A tryptophan sits near the end of the target's chain, with three phenylalanines close by, forming an aromatic patch on a mostly helical binding site. The target is a hemerythrin-like domain-containing protein, and the binder is a 65-residue minibinder with three helices.

Target sequence: MKMKWASEYNTGIDVIDEQHKRILDYINEIDDVKDEEDRRRIKDVLDNIIDYTQSHFTFEESLQEEADYKYRVPHKRVHDLFIKKIELYRERFEMGHTIEAELQEILAKWLINHIQHDDADYVGAVKENMMGIIREKEKKKGKNWFARFFS

Starting binder: QEEEEEELSDETLEKVKRLVPEFRKENPDIKDIGEEAKELVKYFRKNGFSRRAAVLLVFLIEALQ

Computed backbone of the complex, before any changes:
Amino acid sequence: MKMKWASEYNTGIDVIDEQHKRILDYINEIDDVKDEEDRRRIKDVLDNIIDYTQSHFTFEESLQEEADYKYRVPHKRVHDLFIKKIELYRERFEMGHTIEAELQEILAKWLINHIQHDDADYVGAVKENMMGIIREKEKKKGKNWFARFFS
Amino acid sequence: QEEEEEELSDETLEKVKRLVPEFRKENPDIKDIGEEAKELVKYFRKNGFSRRAAVLLVFLIEALQ
Repeated sequence: MKMKWASEYNTGIDVIDEQHKRILDYINEIDDVKDEEDRRRIKDVLDNIIDYTQSHFTFEESLQEEADYKYRVPHKRVHDLFIKKIELYRERFEMGHTIEAELQEILAKWLINHIQHDDADYVGAVKENMMGIIREKEKKKGKNWFARFFS
Repeated sequence: QEEEEEELSDETLEKVKRLVPEFRKENPDIKDIGEEAKELVKYFRKNGFSRRAAVLLVFLIEALQ
């Protein structure tokens, strides 16, 4: 069954929130292809989930690194274990097992729990550090320094 | 220790200012800021930025739009 996005899942970083919504969209696409006889369509959805999720985790991990987030290393380990789990399901799929409904449920539950517990913790540190960099530059370069390059 | 302050120099931002419109012309089908951020990091990487610099720049660009 498709899970709907809810506003309480928003972390407050728009890019991250849109990436989370996109991951949920890919997970929900499993419901669209779960009864397909052409396993290539199912494989494409699984590949998209893995590719986008890995990109998203790399983006988060880089933000945490730039922010000197205290729990960056254990957060990355959580990400690595989740990717490994998806990859194990893909291997079962490639061996011919029916995994779609089981995987969809596991991924959706994991994603929401991860957002609400793990991601909520790092967002404050990331926003404070990154916006602090801009504020310090504007003291030296003048107000609106950064914005004038992207107006 | 990385050169975060170097990565936000006027020279760097002028280069980024040129690159963003070029990226968007080359990728007109990207419809949301999450996917844009992912692909723009790759684009900056191809144009000589470190992963850390690319992610920092993309975060700041998207936060101001």

All structures and binding effects described here are computed, not measured. Each candidate makes one substitution in the running best and is compared with it.

## Glutamate at position 13

Binder Leu13, in the first helix, rests on that aromatic patch: target Trp145, Phe146, Phe149 and Phe150. What does L13E do?

Result: Predicted binding is reduced, and the starting design stays. The candidate has no reliable docked position, probably because a charge is costly to bury among aromatic rings.

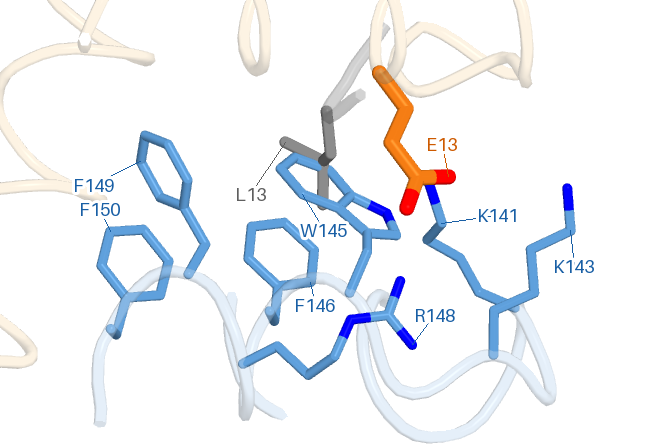
L13E near target Trp145, Phe146, Phe149 and Phe150, with the old side chain gray, the new one orange and target residues blue. The close-ups each come from a single predicted structure, whose polar contacts are dashed; the description keeps to bonds found in a majority of the models.

## Tyrosine at position 59

In the third helix, binder Phe59 lies against target Ile13, Leu63, Val126 and Met130. How does F59Y, which adds a hydroxyl, fare?

Result: The modelled interface improves greatly, making this the running best. Tyrosine keeps the ring against target Ile13, Leu63 and Met130. No new hydrogen bond appears, so the contacts leave the gain unexplained.

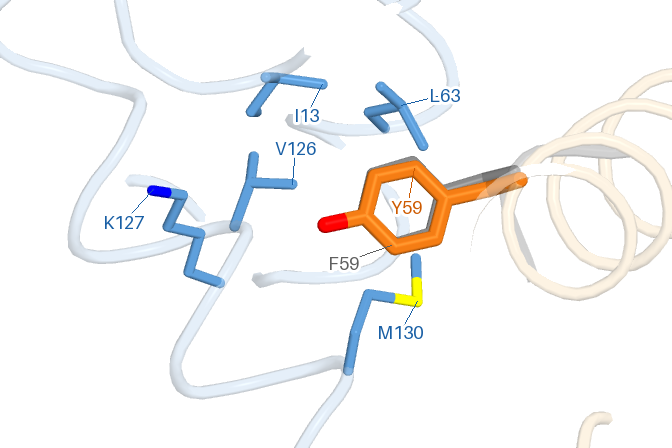
F59Y with target Ile13, Leu63, Val126 and Met130.

## Leucine at position 38

Binder Lys38, in the second helix, touches target Tyr52 and Ser55. What happens with K38L?

Result: It scores above the running best and replaces it. Leucine keeps both contacts and adds target Gln19, His56 and Phe59. A branched, uncharged side chain seems to suit this partly aromatic surface better than lysine.

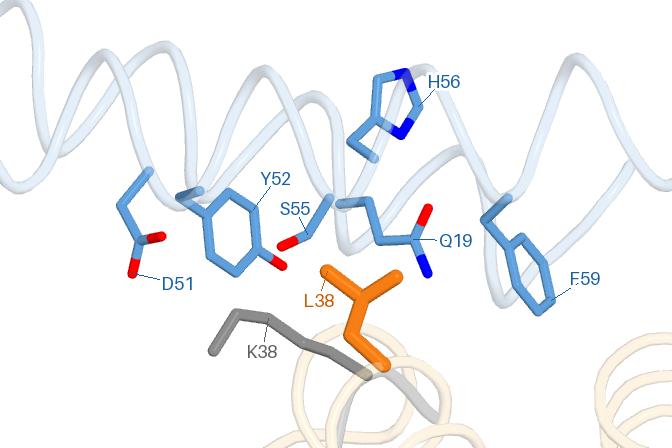
K38L with target Gln19, Tyr52, Ser55, His56 and Phe59.

## Alanine at position 13

Binder Leu13 now contacts target Trp145, Phe146 and Phe149. How does the smaller side chain of L13A compare?

Result: The substitution is expected to hurt, so leucine stays. Alanine reaches only Phe149 and is presumably too short to cover the patch.

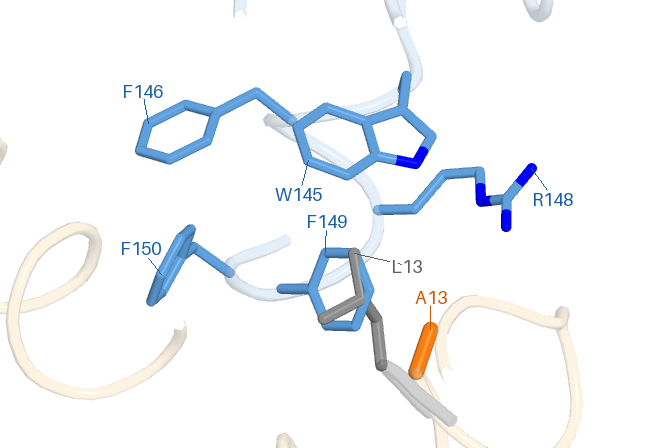
L13A with target Trp145, Phe146 and Phe149.

## Leucine at position 44

Binder Phe44, in the second helix, makes no consistent contact with the target. Does F44L matter?

Result: Predicted binding is improved, and the substitution is carried forward. Leucine makes no consistent contact either, though binder Lys17 gains a hydrogen bond to the backbone of target Phe149. The effect may be indirect, through the way the binder's helices settle together.

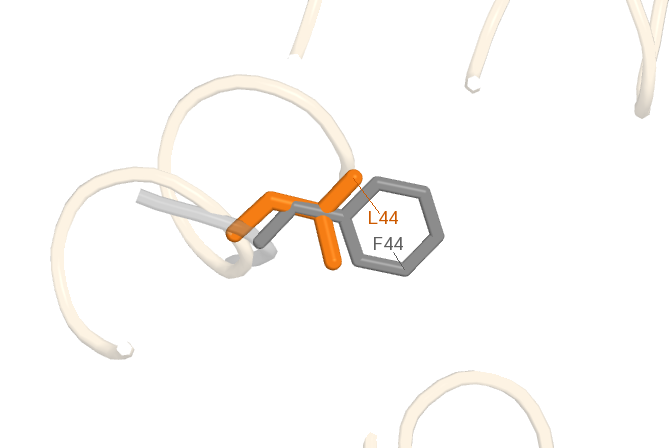
F44L, with no target residue close enough to draw.

## Histidine at position 32

Binder Asp32, in the loop before the second helix, forms a salt bridge with target Arg22 but also lies near the like-charged target Glu18. What follows from D32H?

Result: The candidate scores far below the running best and is dropped. Its placement on the target becomes uncertain. Losing the attraction to Arg22 may outweigh any relief of repulsion from Glu18.

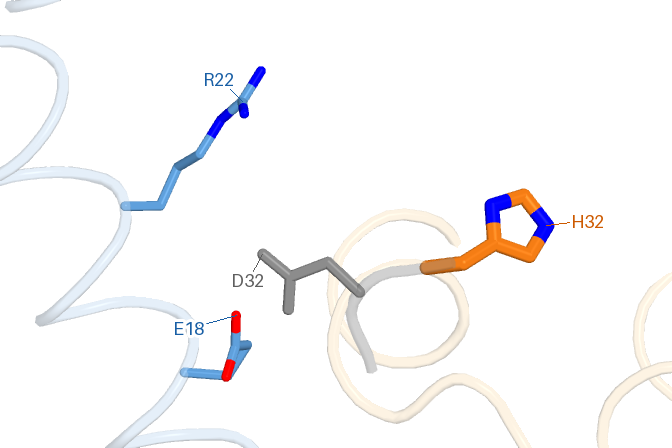
D32H with target Glu18 and Arg22.

## Alanine at position 55

Binder Val55, in the third helix, meets target Phe59, Ser62 and Leu63. What is the effect of V55A?

Result: The substitution is computed to be favorable and joins the running best. Alanine touches only target Phe59, while binder Leu8 and Leu56 pick up target Ile133. Less bulk here may let the surrounding surfaces fit together better.

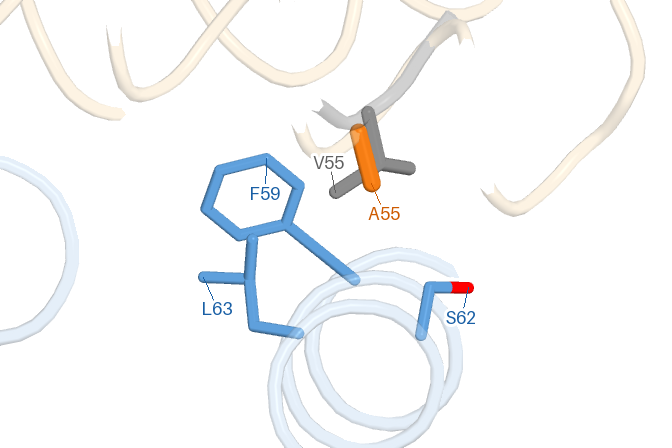
V55A with target Phe59, Ser62 and Leu63.

## Alanine at position 13, in a new setting

In the updated binder, Leu13 contacts target Trp145, Phe146, Phe149 and Phe150. How does L13A fare now?

Result: The modelled interface deteriorates, and leucine is retained. Alanine again reaches only Phe149, supporting the idea that this patch needs a larger hydrophobic partner.

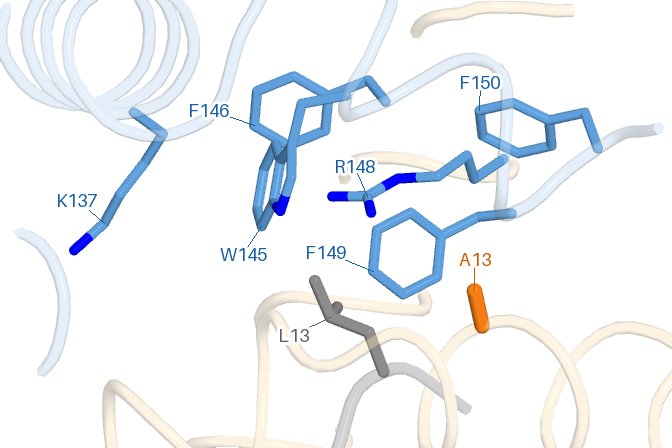
L13A with target Trp145, Phe146, Phe149 and Phe150.

## Glutamine at position 35

Binder Glu35, in the second helix, also forms a salt bridge with target Arg22. What does the neutral replacement E35Q do?

Result: Predicted binding is essentially unchanged, and the running best stands. Glutamine gives up the salt bridge and only grazes target Tyr52. This charge appears dispensable, perhaps because binder Asp32 can also pair with Arg22.

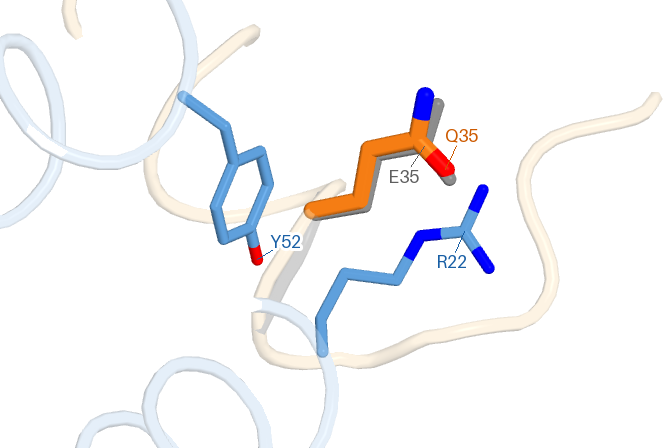
E35Q with target Arg22 and Tyr52.

## Isoleucine at position 13

Binder Leu13 still spans all four rings of the target's aromatic patch. How does its isomer compare in L13I?

Result: It scores below the running best and is set aside. Isoleucine keeps target Trp145 and Phe149 but misses Phe146 and Phe150. Shape seems to count as well as hydrophobicity, since isoleucine branches closer to the backbone.

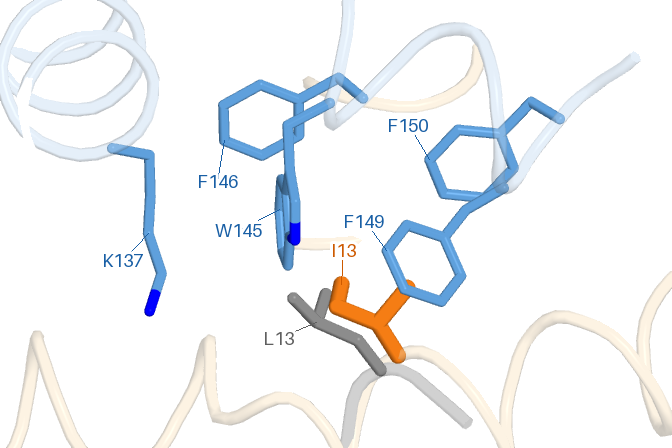
L13I with target Trp145, Phe146, Phe149 and Phe150.

## Tryptophan at position 55

Binder Ala55 touches only target Phe59. What does the much larger side chain of A55W bring?

Result: Predicted binding is sharply reduced, so alanine stays. Tryptophan contacts target Thr58, Phe59 and Ser62 and hydrogen-bonds to Ser62, but binder Leu13 loses target Phe146. The bulky ring probably shifts the binder at the expense of its fit elsewhere.

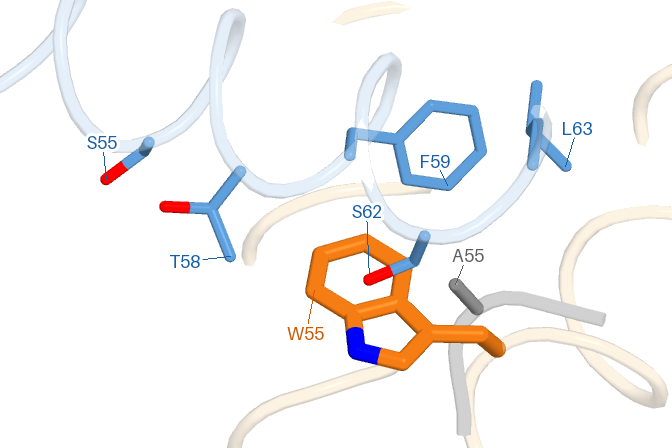
A55W with target Thr58, Phe59 and Ser62.

## Glycine at position 38

Binder Leu38 nestles among target Gln19, Tyr52, Ser55, His56 and Phe59. What comes of L38G?

Result: The modelled interface deteriorates badly, and leucine is kept. Glycine only brushes Gln19 and Ser55. It likely leaves a gap, and its flexibility may also weaken the helix.

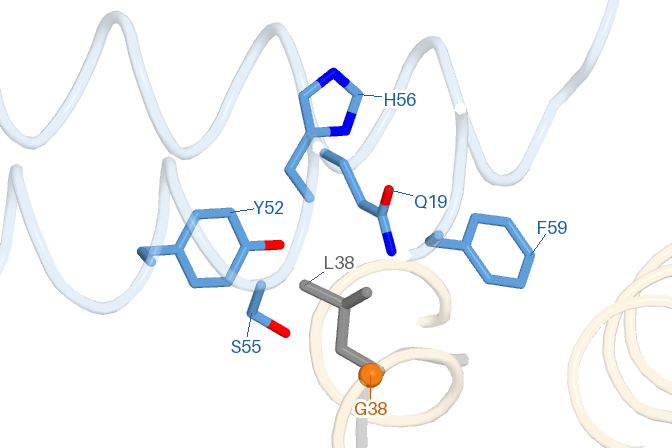
L38G with target Gln19, Tyr52, Ser55, His56 and Phe59.

## Aspartate at position 34

Binder Gly34, early in the second helix, hydrogen-bonds through its backbone to target Gln19. How does G34D turn out?

Result: The substitution is computed to be unfavorable and is not adopted. Aspartate contacts target Glu18, Gln19, Arg22 and Tyr52, with a salt bridge to Arg22 and a hydrogen bond to Tyr52. The backbone bond is gone, however, and crowding an acid beside Glu18 may add to the cost.

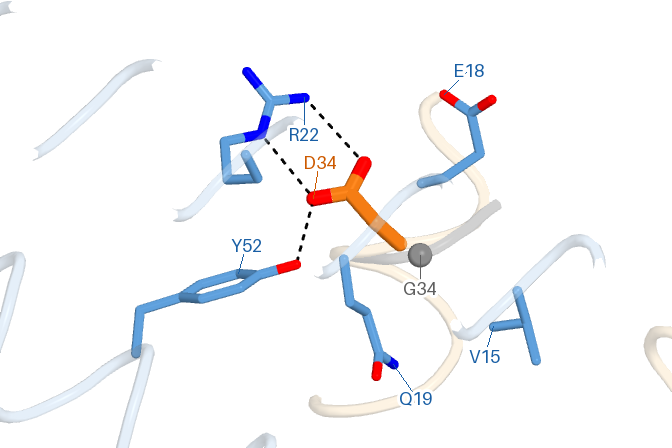
G34D with target Glu18, Gln19, Arg22 and Tyr52.

## Aspartate at position 37

One turn along the helix, binder Ala37 sits against target Val15. What does A37D change?

Result: It is expected to hurt severely, so alanine remains. Aspartate still touches Val15 but finds no charged partner. The likely penalty is stripping water from a carboxylate against a nonpolar surface.

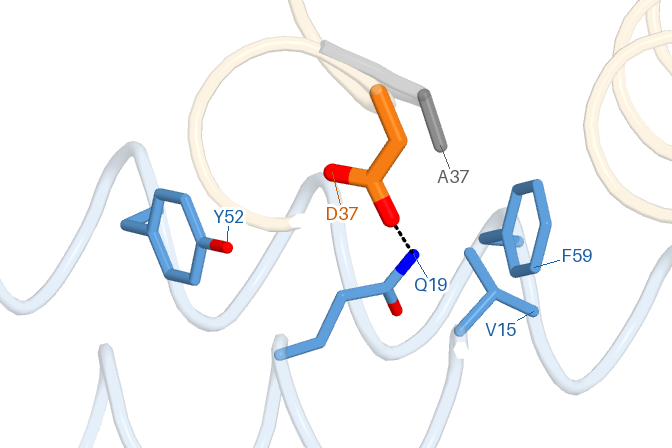
A37D with target Val15, Gln19, Tyr52 and Phe59.

## Glutamate at position 8

Binder Leu8, in the loop before the first helix, leans on target Ile133 and makes a backbone hydrogen bond to target Lys137. How does L8E fare?

Result: Predicted binding is reduced, and the candidate is discarded. Glutamate holds no lasting contact, and binder Leu13 loses target Trp145 and Phe146. Leu8 may help position the first helix on the aromatic patch.

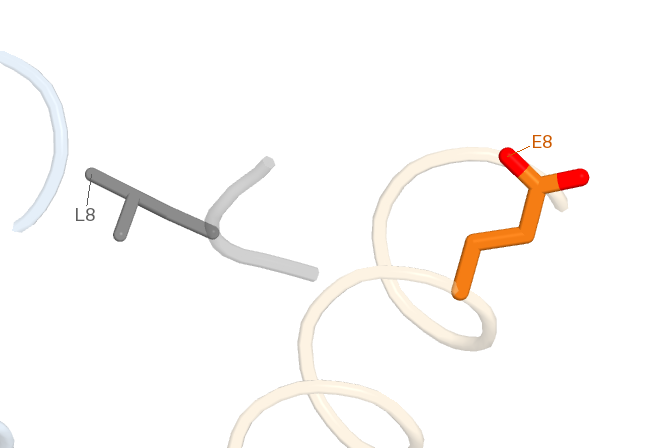
L8E, with the old binder laid onto the new pose and no target residue close enough to draw.

## Isoleucine at position 7

In the same loop, binder Glu7 lies near target Glu66, another negative charge. What is the effect of E7I?

Result: The candidate scores below the running best, which is left as it is. Isoleucine scarcely reaches Glu66, and binder Glu4 now lies near that charge instead. Binder Leu13 also loses target Phe146, so the repulsion may simply be relocated while packing suffers.

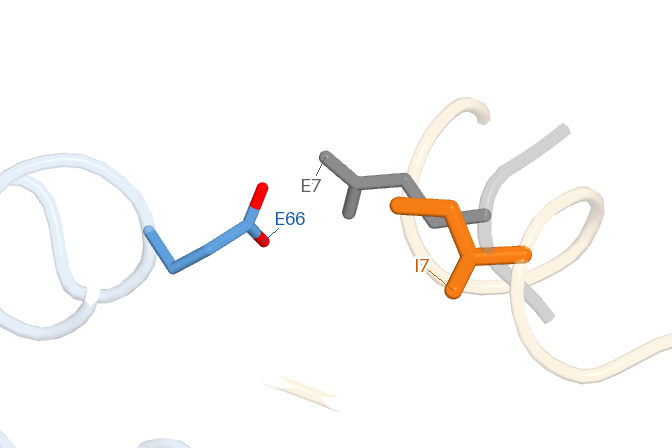
E7I with target Glu66.

## What this target wants

The best design overall carries K38L+F44L+V55A+F59Y. It scores far above the start, and its interface is predicted with confidence.

Final binder: QEEEEEELSDETLEKVKRLVPEFRKENPDIKDIGEEALELVKYLRKNGFSRRAAALLVYLIEALQ

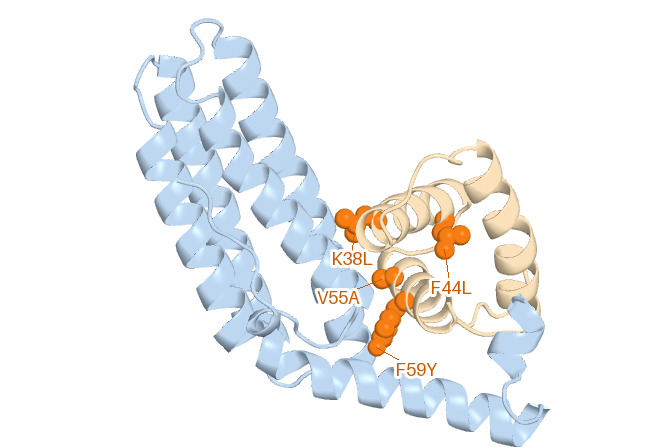
The final complex, with the target pale blue, the binder pale orange and side chains that differ from the start as orange spheres.

The predictions favor well-fitted hydrophobic side chains at three binder positions: Leu13 on the target's aromatic patch, Leu38 among target Tyr52, His56 and Phe59, and Leu8 against target Ile133. They prefer tyrosine to phenylalanine at binder position 59, beside target Leu63 and Met130, and leucine to phenylalanine at position 44, away from the interface.

Elsewhere in the binder they favor small residues: Gly34, Ala37 and Ala55. Binder Asp32 is worth keeping near target Arg22, as is binder Glu7 despite its like-charged neighbor, while the charge on binder Glu35 appears optional.

The changes to avoid are acids at binder positions 8, 13, 34 and 37, shrinking either Leu13 or Leu38, and bulk at position 55. Extra contacts at one position can come with weaker predicted binding, so each substitution has to be judged across the whole interface.